# Editing a nanobody against a bacterial DNA polymerase subunit beta

The nanobody covers a patch of helices and neighboring loops on bacterial DNA polymerase subunit beta, where acidic and basic side chains surround a small hydrophobic area. All structures and outcomes here are computed, so every statement about binding is a prediction rather than a measurement.

Target sequence, possibly a single domain: MKKTPPSKPRKVKEATIEYAVRKIKVNSAVVRERIPFDPKKIAAFCKRWKISEFSFFGSVLREDFRPDSDVDVLVSFEPNAGWSLFDLVSMQEELEVMFKRKVDLVEKEAIRNPYRRHAILAGREIIHAIN

Starting nanobody: QVQLQESGGGLVQAGGSLRLSCAVSGSTFGIRAKGWYRQAPGKQREFVASIFGSGYLDYRDSVKGRFTISRDNAKNTVYLQMNSLKPEDTAVYYCNAWARGTGGSSPGEDYWGQGTQVTVSS

Computed backbone of the complex, before any changes:
Amino acid sequence: MKKTPPSKPRKVKEATIEYAVRKIKVNSAVVRERIPFDPKKIAAFCKRWKISEFSFFGSVLREDFRPDSDVDVLVSFEPNAGWSLFDLVSMQEELEVMFKRKVDLVEKEAIRNPYRRHAILAGREIIHAIN
Amino acid sequence: QVQLQESGGGLVQAGGSLRLSCAVSGSTFGIRAKGWYRQAPGKQREFVASIFGSGYLDYRDSVKGRFTISRDNAKNTVYLQMNSLKPEDTAVYYCNAWARGTGGSSPGEDYWGQGTQVTVSS
Repeated sequence: MKKTPPSKPRKVKEATIEYAVRKIKVNSAVVRERIPFDPKKIAAFCKRWKISEFSFFGSVLREDFRPDSDVDVLVSFEPNAGWSLFDLVSMQEELEVMFKRKVDLVEKEAIRNPYRRHAILAGREIIHAIN
Repeated sequence: QVQLQESGGGLVQAGGSLRLSCAVSGSTFGIRAKGWYRQAPGKQREFVASIFGSGYLDYRDSVKGRFTISRDNAKNTVYLQMNSLKPEDTAVYYCNAWARGTGGSSPGEDYWGQGTQVTVSS
């Protein structure tokens, strides 16, 4: 599959939020070698939990990842998802089953520190995004 | 330690049904999922179905619509209802539990039962 990421689609009317279509040619071989997962199950998880973007970040993307390392996951939700803190715990526990290890789930829009936010976004690997 | 004991296997004709049970005992703290795997002779053990602590149900595609996983928390028991059985379903069925490790970064652990034979004749 070829395509470089396109420019973002032109913004539509305010009543319709268009998520950028991202043809992500993800080199997931690095991540999948380290933590086996099924992309179809991640997509279904995202659909069920109204996740608009699912990314890995942190050590799973670096050479210092170890077999016992935690997995850091960054998520954004669709507008009006309305999940409670208990729902976030459920999401994290489901991901722990899927990845067979501790998962630290972070919500992108909840990151307050601008330096931490910039570092995470710059280094993240997007696995699933809504078209 | 978590201990798992399967029951309910047997011989059944194609198209028939069986219900497997798995009694779960011992220390269950940290268990995030319970489920079923199967292994036919000469093949690798393969996933069949899982029920997550959240209640989410996950199935191998080839058994969707035919198998149903459920649990009874009061009895600490997990069930697999197998309908419309096919000769390809013949295997030893293992109950499984996965527990997240304690103490930071430790990987989780799988616990396995001894297995129960399911044989589907044509």

Numbering runs sequentially along each chain, not by an antibody scheme. Each step edits the incumbent, the best nanobody so far, and is compared with it.

## Step 1: W to N at position 98, S to Y at position 105

What happens when one CDR3 residue loses a ring and another gains one?

Result: The modelled interface deteriorates sharply, and the starting design stays. W98 rests against target E96, V97, K100 and R101, while S105 only grazes target D68 and D70. The variant cannot be placed reliably. Losing the broad tryptophan surface is a plausible cause, but the tyrosine may contribute.

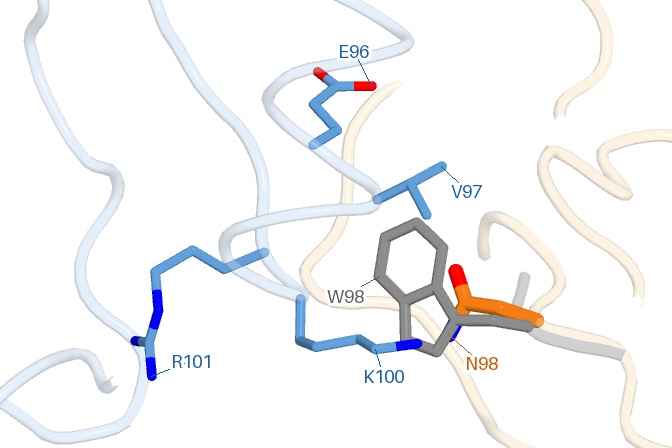
W to N at position 98, overlaid on the earlier pose near target E96, V97, K100 and R101, with the old side chain gray, the new one orange and target residues blue. These views use one predicted model apiece and draw its polar contacts as dashes; a bond that most other predictions lack is treated as absent in the text.

## Step 2: G to F at position 104, S to L at position 105

How do two hydrophobic side chains fare in CDR3?

Result: The pair is strongly disfavored by the calculation and is dropped. The original residues lightly brush target D68, D70 and K102, and no dependable pose emerges for the variant. Greasy bulk may suit this charged surface poorly, or the loop may need glycine's flexibility.

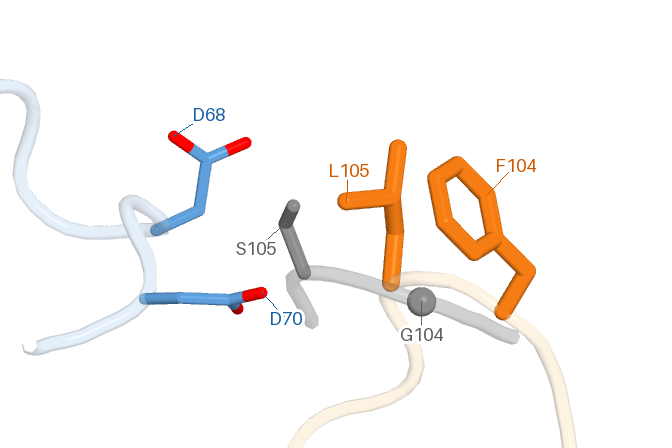
G to F at position 104 and S to L at position 105, near target D68 and D70.

## Step 3: P to R at position 107

What does arginine do in place of this CDR3 proline?

Result: The edit is predicted to stabilize the complex and joins the incumbent. Proline lies against target D68 alone. Arginine also reaches target P67 and R101 and hydrogen-bonds to the P67 backbone. Nanobody S106 gains hydrogen bonds to the backbone of target D68 and K102. These additions apparently outweigh the like charge of nearby R101.

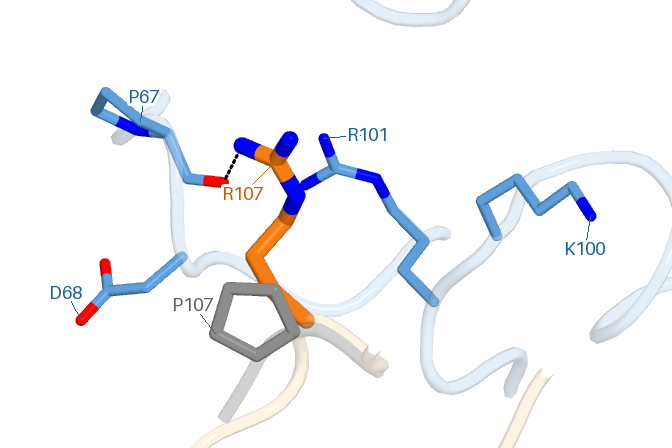
P to R at position 107, near target P67, D68, K100 and R101.

## Step 4: S to T at position 54, Y to R at position 56

How does CDR2 respond to an added methyl group and a positive charge?

Result: The calculation heavily disfavors the pair, leaving the incumbent in place. S54 hydrogen-bonds to target E94, and Y56 lies against target R48. The variant's pose is uncertain. Arginine facing R48 could be repelled, though this step cannot separate the edits.

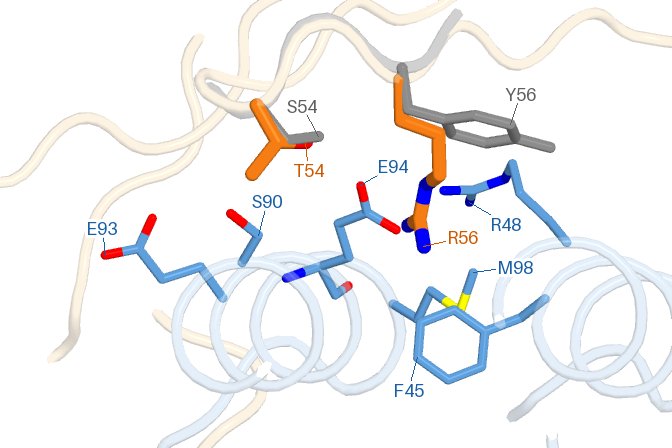
S to T at position 54 and Y to R at position 56, overlaid on the earlier pose near target F45, R48, S90, E93, E94 and M98.

## Step 5: G to R at position 53

What follows when a CDR2 glycine becomes arginine?

Result: In this background the edit is predicted to be very harmful, and it is set aside. G53 has no lasting target contact, and the variant yields no trustworthy pose, so the contacts offer no explanation.

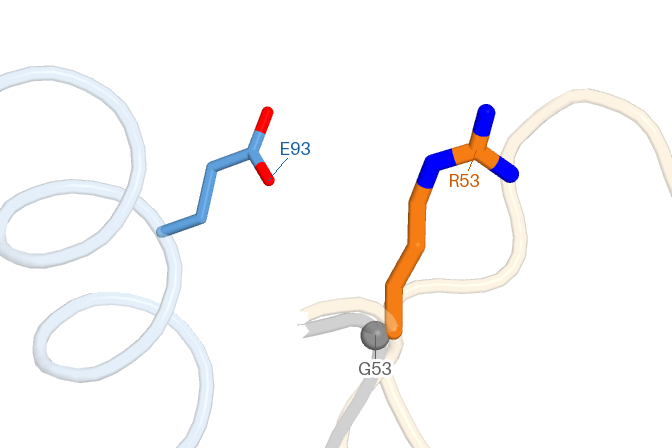
G to R at position 53, overlaid on the earlier pose near target E93.

## Step 6: S to F at position 54, R to I at position 107

What if polar residues in CDR2 and CDR3 turn hydrophobic?

Result: The pair is predicted to destabilize the complex severely and is discarded. No reliable placement is found. Neither new side chain can supply the old hydrogen bonds, from S54 to target E94 and from R107 to the backbone of target P67. Either loss could matter.

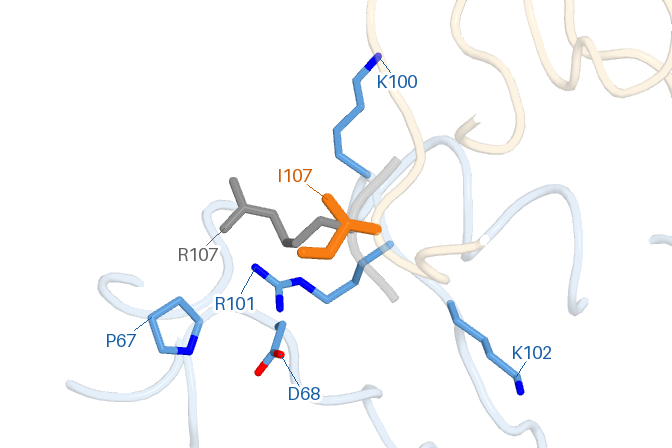
R to I at position 107, overlaid on the earlier pose near target P67, D68, K100, R101 and K102.

## Step 7: A to G at position 33, D to S at position 110

What comes of trimming side chains in CDR1 and CDR3?

Result: The modelled interface deteriorates greatly, so the incumbent stands. A33 touches target V97, and D110 forms a salt bridge with target K100. The variant, whose pose is unresolved, lacks both the methyl group and the charge behind those contacts.

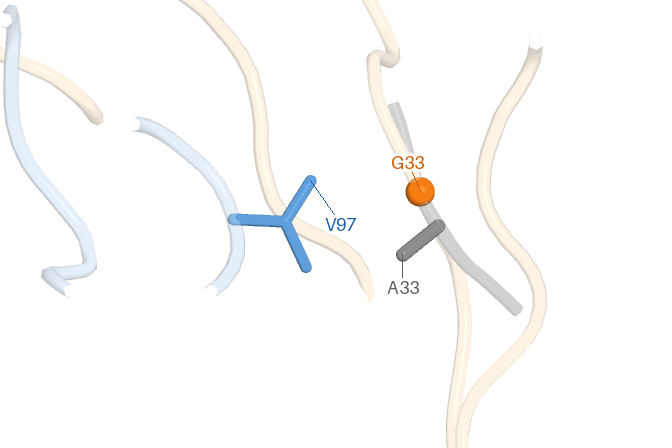
A to G at position 33, near target V97.

## Step 8: S to T at position 54, S to N at position 105

How do modest polar edits in CDR2 and CDR3 fare?

Result: The calculation favors the pair, and both are carried forward. T54 keeps the hydrogen bond to target E94 and adds packing against target S90. N105 just brushes target K102, while nanobody G108 loses a backbone hydrogen bond with target K100. Neither edit earns sole credit, but the tolerated threonine points to R56 as the likelier problem in step 4.

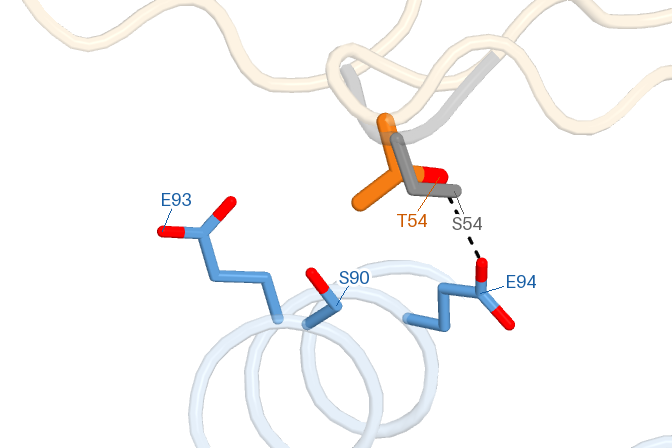
S to T at position 54, near target S90, E93 and E94.

## Step 9: F to H at position 52, T to E at position 102

What do a more polar CDR2 ring and an acidic CDR3 residue do?

Result: Together they are predicted to be harmful and are not kept. F52 covers target E94, V97 and M98, but histidine misses M98. Nanobody T54 loses its contacts, although Y56 gains a hydrogen bond to target R48. The new glutamate finds no steady partner, where threonine grazed target K102. Poorer hydrophobic coverage may be responsible.

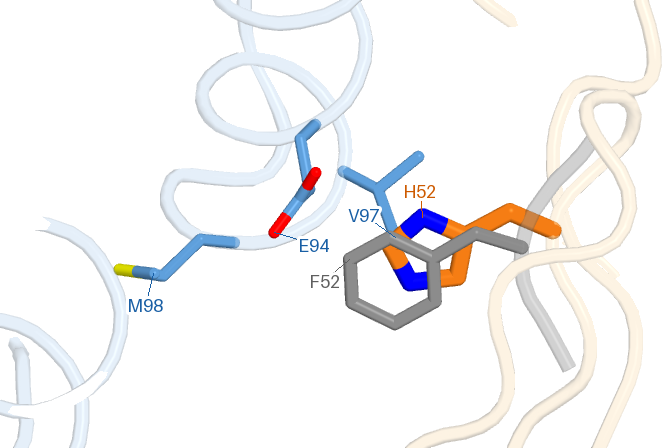
F to H at position 52, near target E94, V97 and M98.

## Step 10: Y to W at position 56, D to Y at position 110

How do larger aromatic residues fare in CDR2 and CDR3?

Result: The modelled interface deteriorates badly, and the incumbent remains. The variant has no dependable pose. Tyrosine cannot reproduce the salt bridge from D110 to target K100, and tryptophan may fit poorly where Y56 meets target R48.

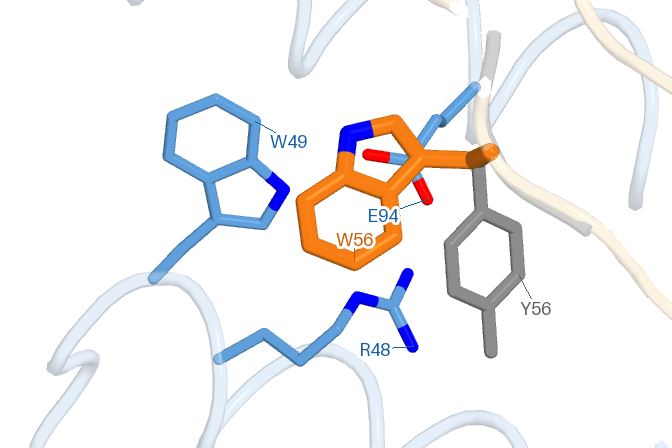
Y to W at position 56, near target R48, W49 and E94.

## Step 11: R to K at position 107

What changes with a different basic residue at this CDR3 site?

Result: The edit is predicted to be harmless but no real gain, so arginine stays. Lysine gives up arginine's packing and its hydrogen bond to target P67, while remaining near target R101. New backbone hydrogen bonds, from nanobody Y59 to target K41 and nanobody G108 to target K100, may compensate.

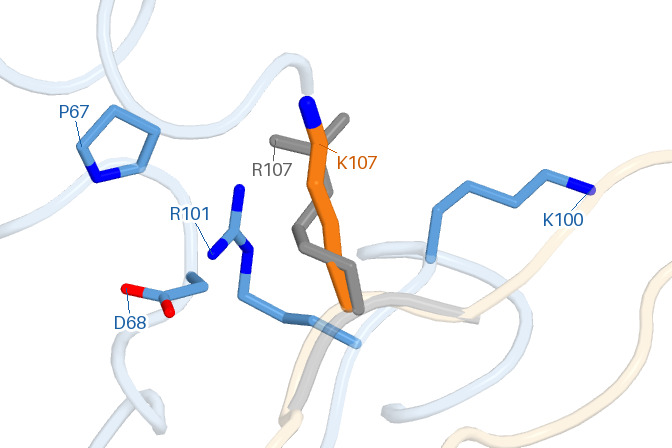
R to K at position 107, near target P67, D68, K100 and R101.

## Step 12: G to N at position 30, G to R at position 53

What happens when glycines in CDR1 and CDR2 both gain side chains?

Result: The modelled interface improves, and both edits enter the incumbent. Neither glycine contacts the target steadily, nor does N30, but R53 forms a salt bridge with target E93. Nanobody R32 gains packing there, while S106 loses some loop contacts and adds a hydrogen bond to target K102. Since R53 fared badly in step 5, its value seems to depend on N30, T54 or N105, all absent then.

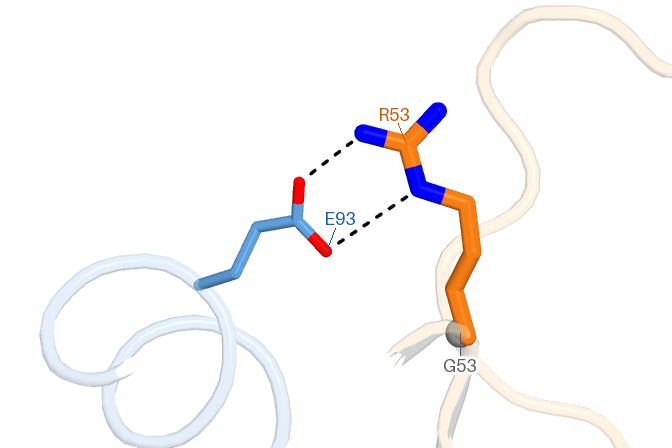
G to R at position 53, near target E93.

## Step 13: F to L at position 52

How does leucine compare with this CDR2 ring?

Result: It is predicted to destabilize the complex, so phenylalanine stays. Like histidine, leucine touches target E94 and V97 but misses M98, and nanobody T54 again loses its hydrogen bond to E94. Hydrophobicity alone seems insufficient without the ring's reach.

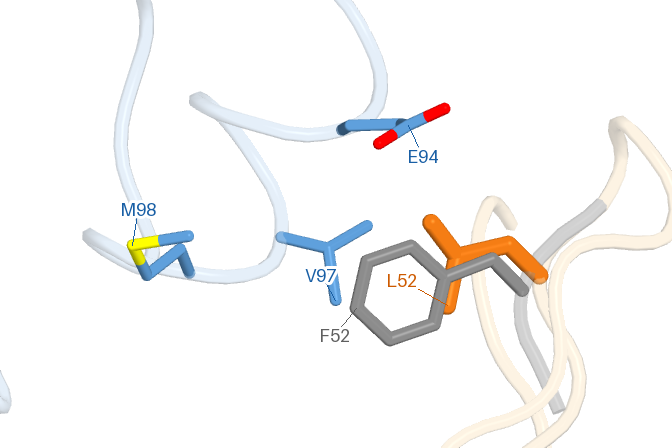
F to L at position 52, near target E94, V97 and M98.

## Step 14: R to Y at position 100, S to N at position 106

What follows from removing a charge and adding an amide in CDR3?

Result: The pair is disfavored by the calculation and left behind. Y100 still lies against target E96 and K102 but lacks arginine's salt bridge to E96. N106 keeps the hydrogen bond to target D70 and adds one to target D68, while nanobody G103 loses its bond to K102. The missing salt bridge is a plausible but unisolated cause.

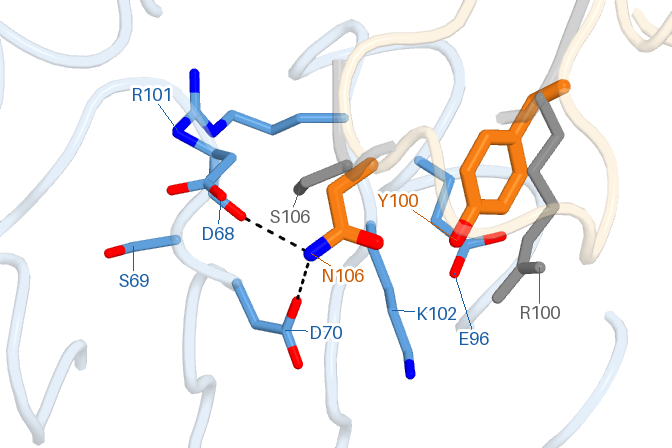
R to Y at position 100 and S to N at position 106, near target D68, S69, D70, E96, R101 and K102.

## Step 15: R to H at position 32, S to G at position 106

How do shorter residues fare in CDR1 and CDR3?

Result: The modelled interface deteriorates, and the incumbent holds. H32 touches target E93 as arginine does. G106 makes backbone hydrogen bonds with target D68 and K102 but lacks serine's bond to target D70. Nanobody T54 also lets go of target E94, so the cost may be spread across sites.

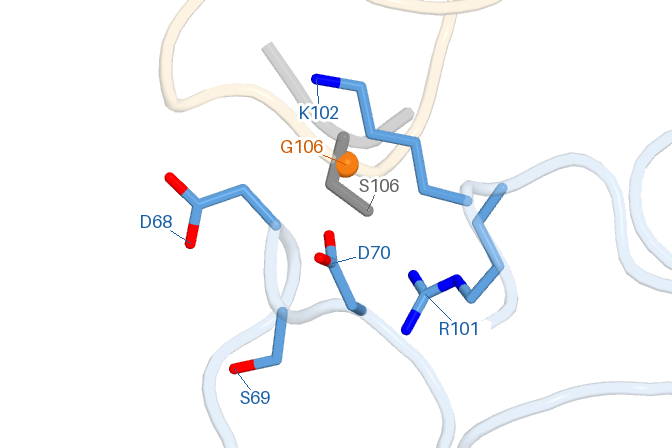
S to G at position 106, near target D68, S69, D70, R101 and K102.

## The final design

The best design comes from step 12 and carries N30, R53, T54, N105 and R107. Its modelled interface is confidently placed and greatly improved over the start.

Final nanobody: QVQLQESGGGLVQAGGSLRLSCAVSGSTFNIRAKGWYRQAPGKQREFVASIFRTGYLDYRDSVKGRFTISRDNAKNTVYLQMNSLKPEDTAVYYCNAWARGTGGNSRGEDYWGQGTQVTVSS

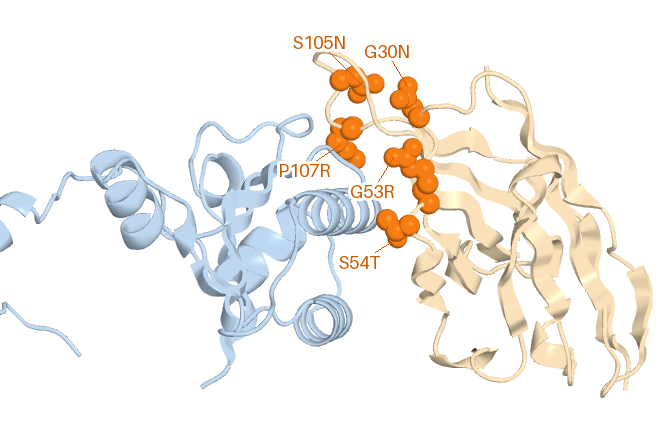
The final complex, with the target pale blue, the nanobody pale orange and side chains that differ from the start as orange spheres.

## What does this target want from a binder?

The predictions favor a hydrophobic center around target V97, covered by nanobody A33, F52 and W98. Phenylalanine at 52 also reaches target M98, which leucine and histidine miss.

Around that center, they favor complementary charges: nanobody R100 with target E96, D110 with K100, D58 with K41, framework D61 with K40 and, in a suitable background, R53 with E93. Small hydroxyl side chains at nanobody positions 54 and 106 hydrogen-bond to target E94 and D70. Y56 lies against target R48, and a long basic residue suits position 107.

The calculations discourage bulky hydrophobic residues at 54, 104 and 105, shrinking A33 or W98, replacing Y56, and removing the charges at 100 and 110. Each of these warnings rests on paired edits, so it is less certain than the preference for phenylalanine at 52.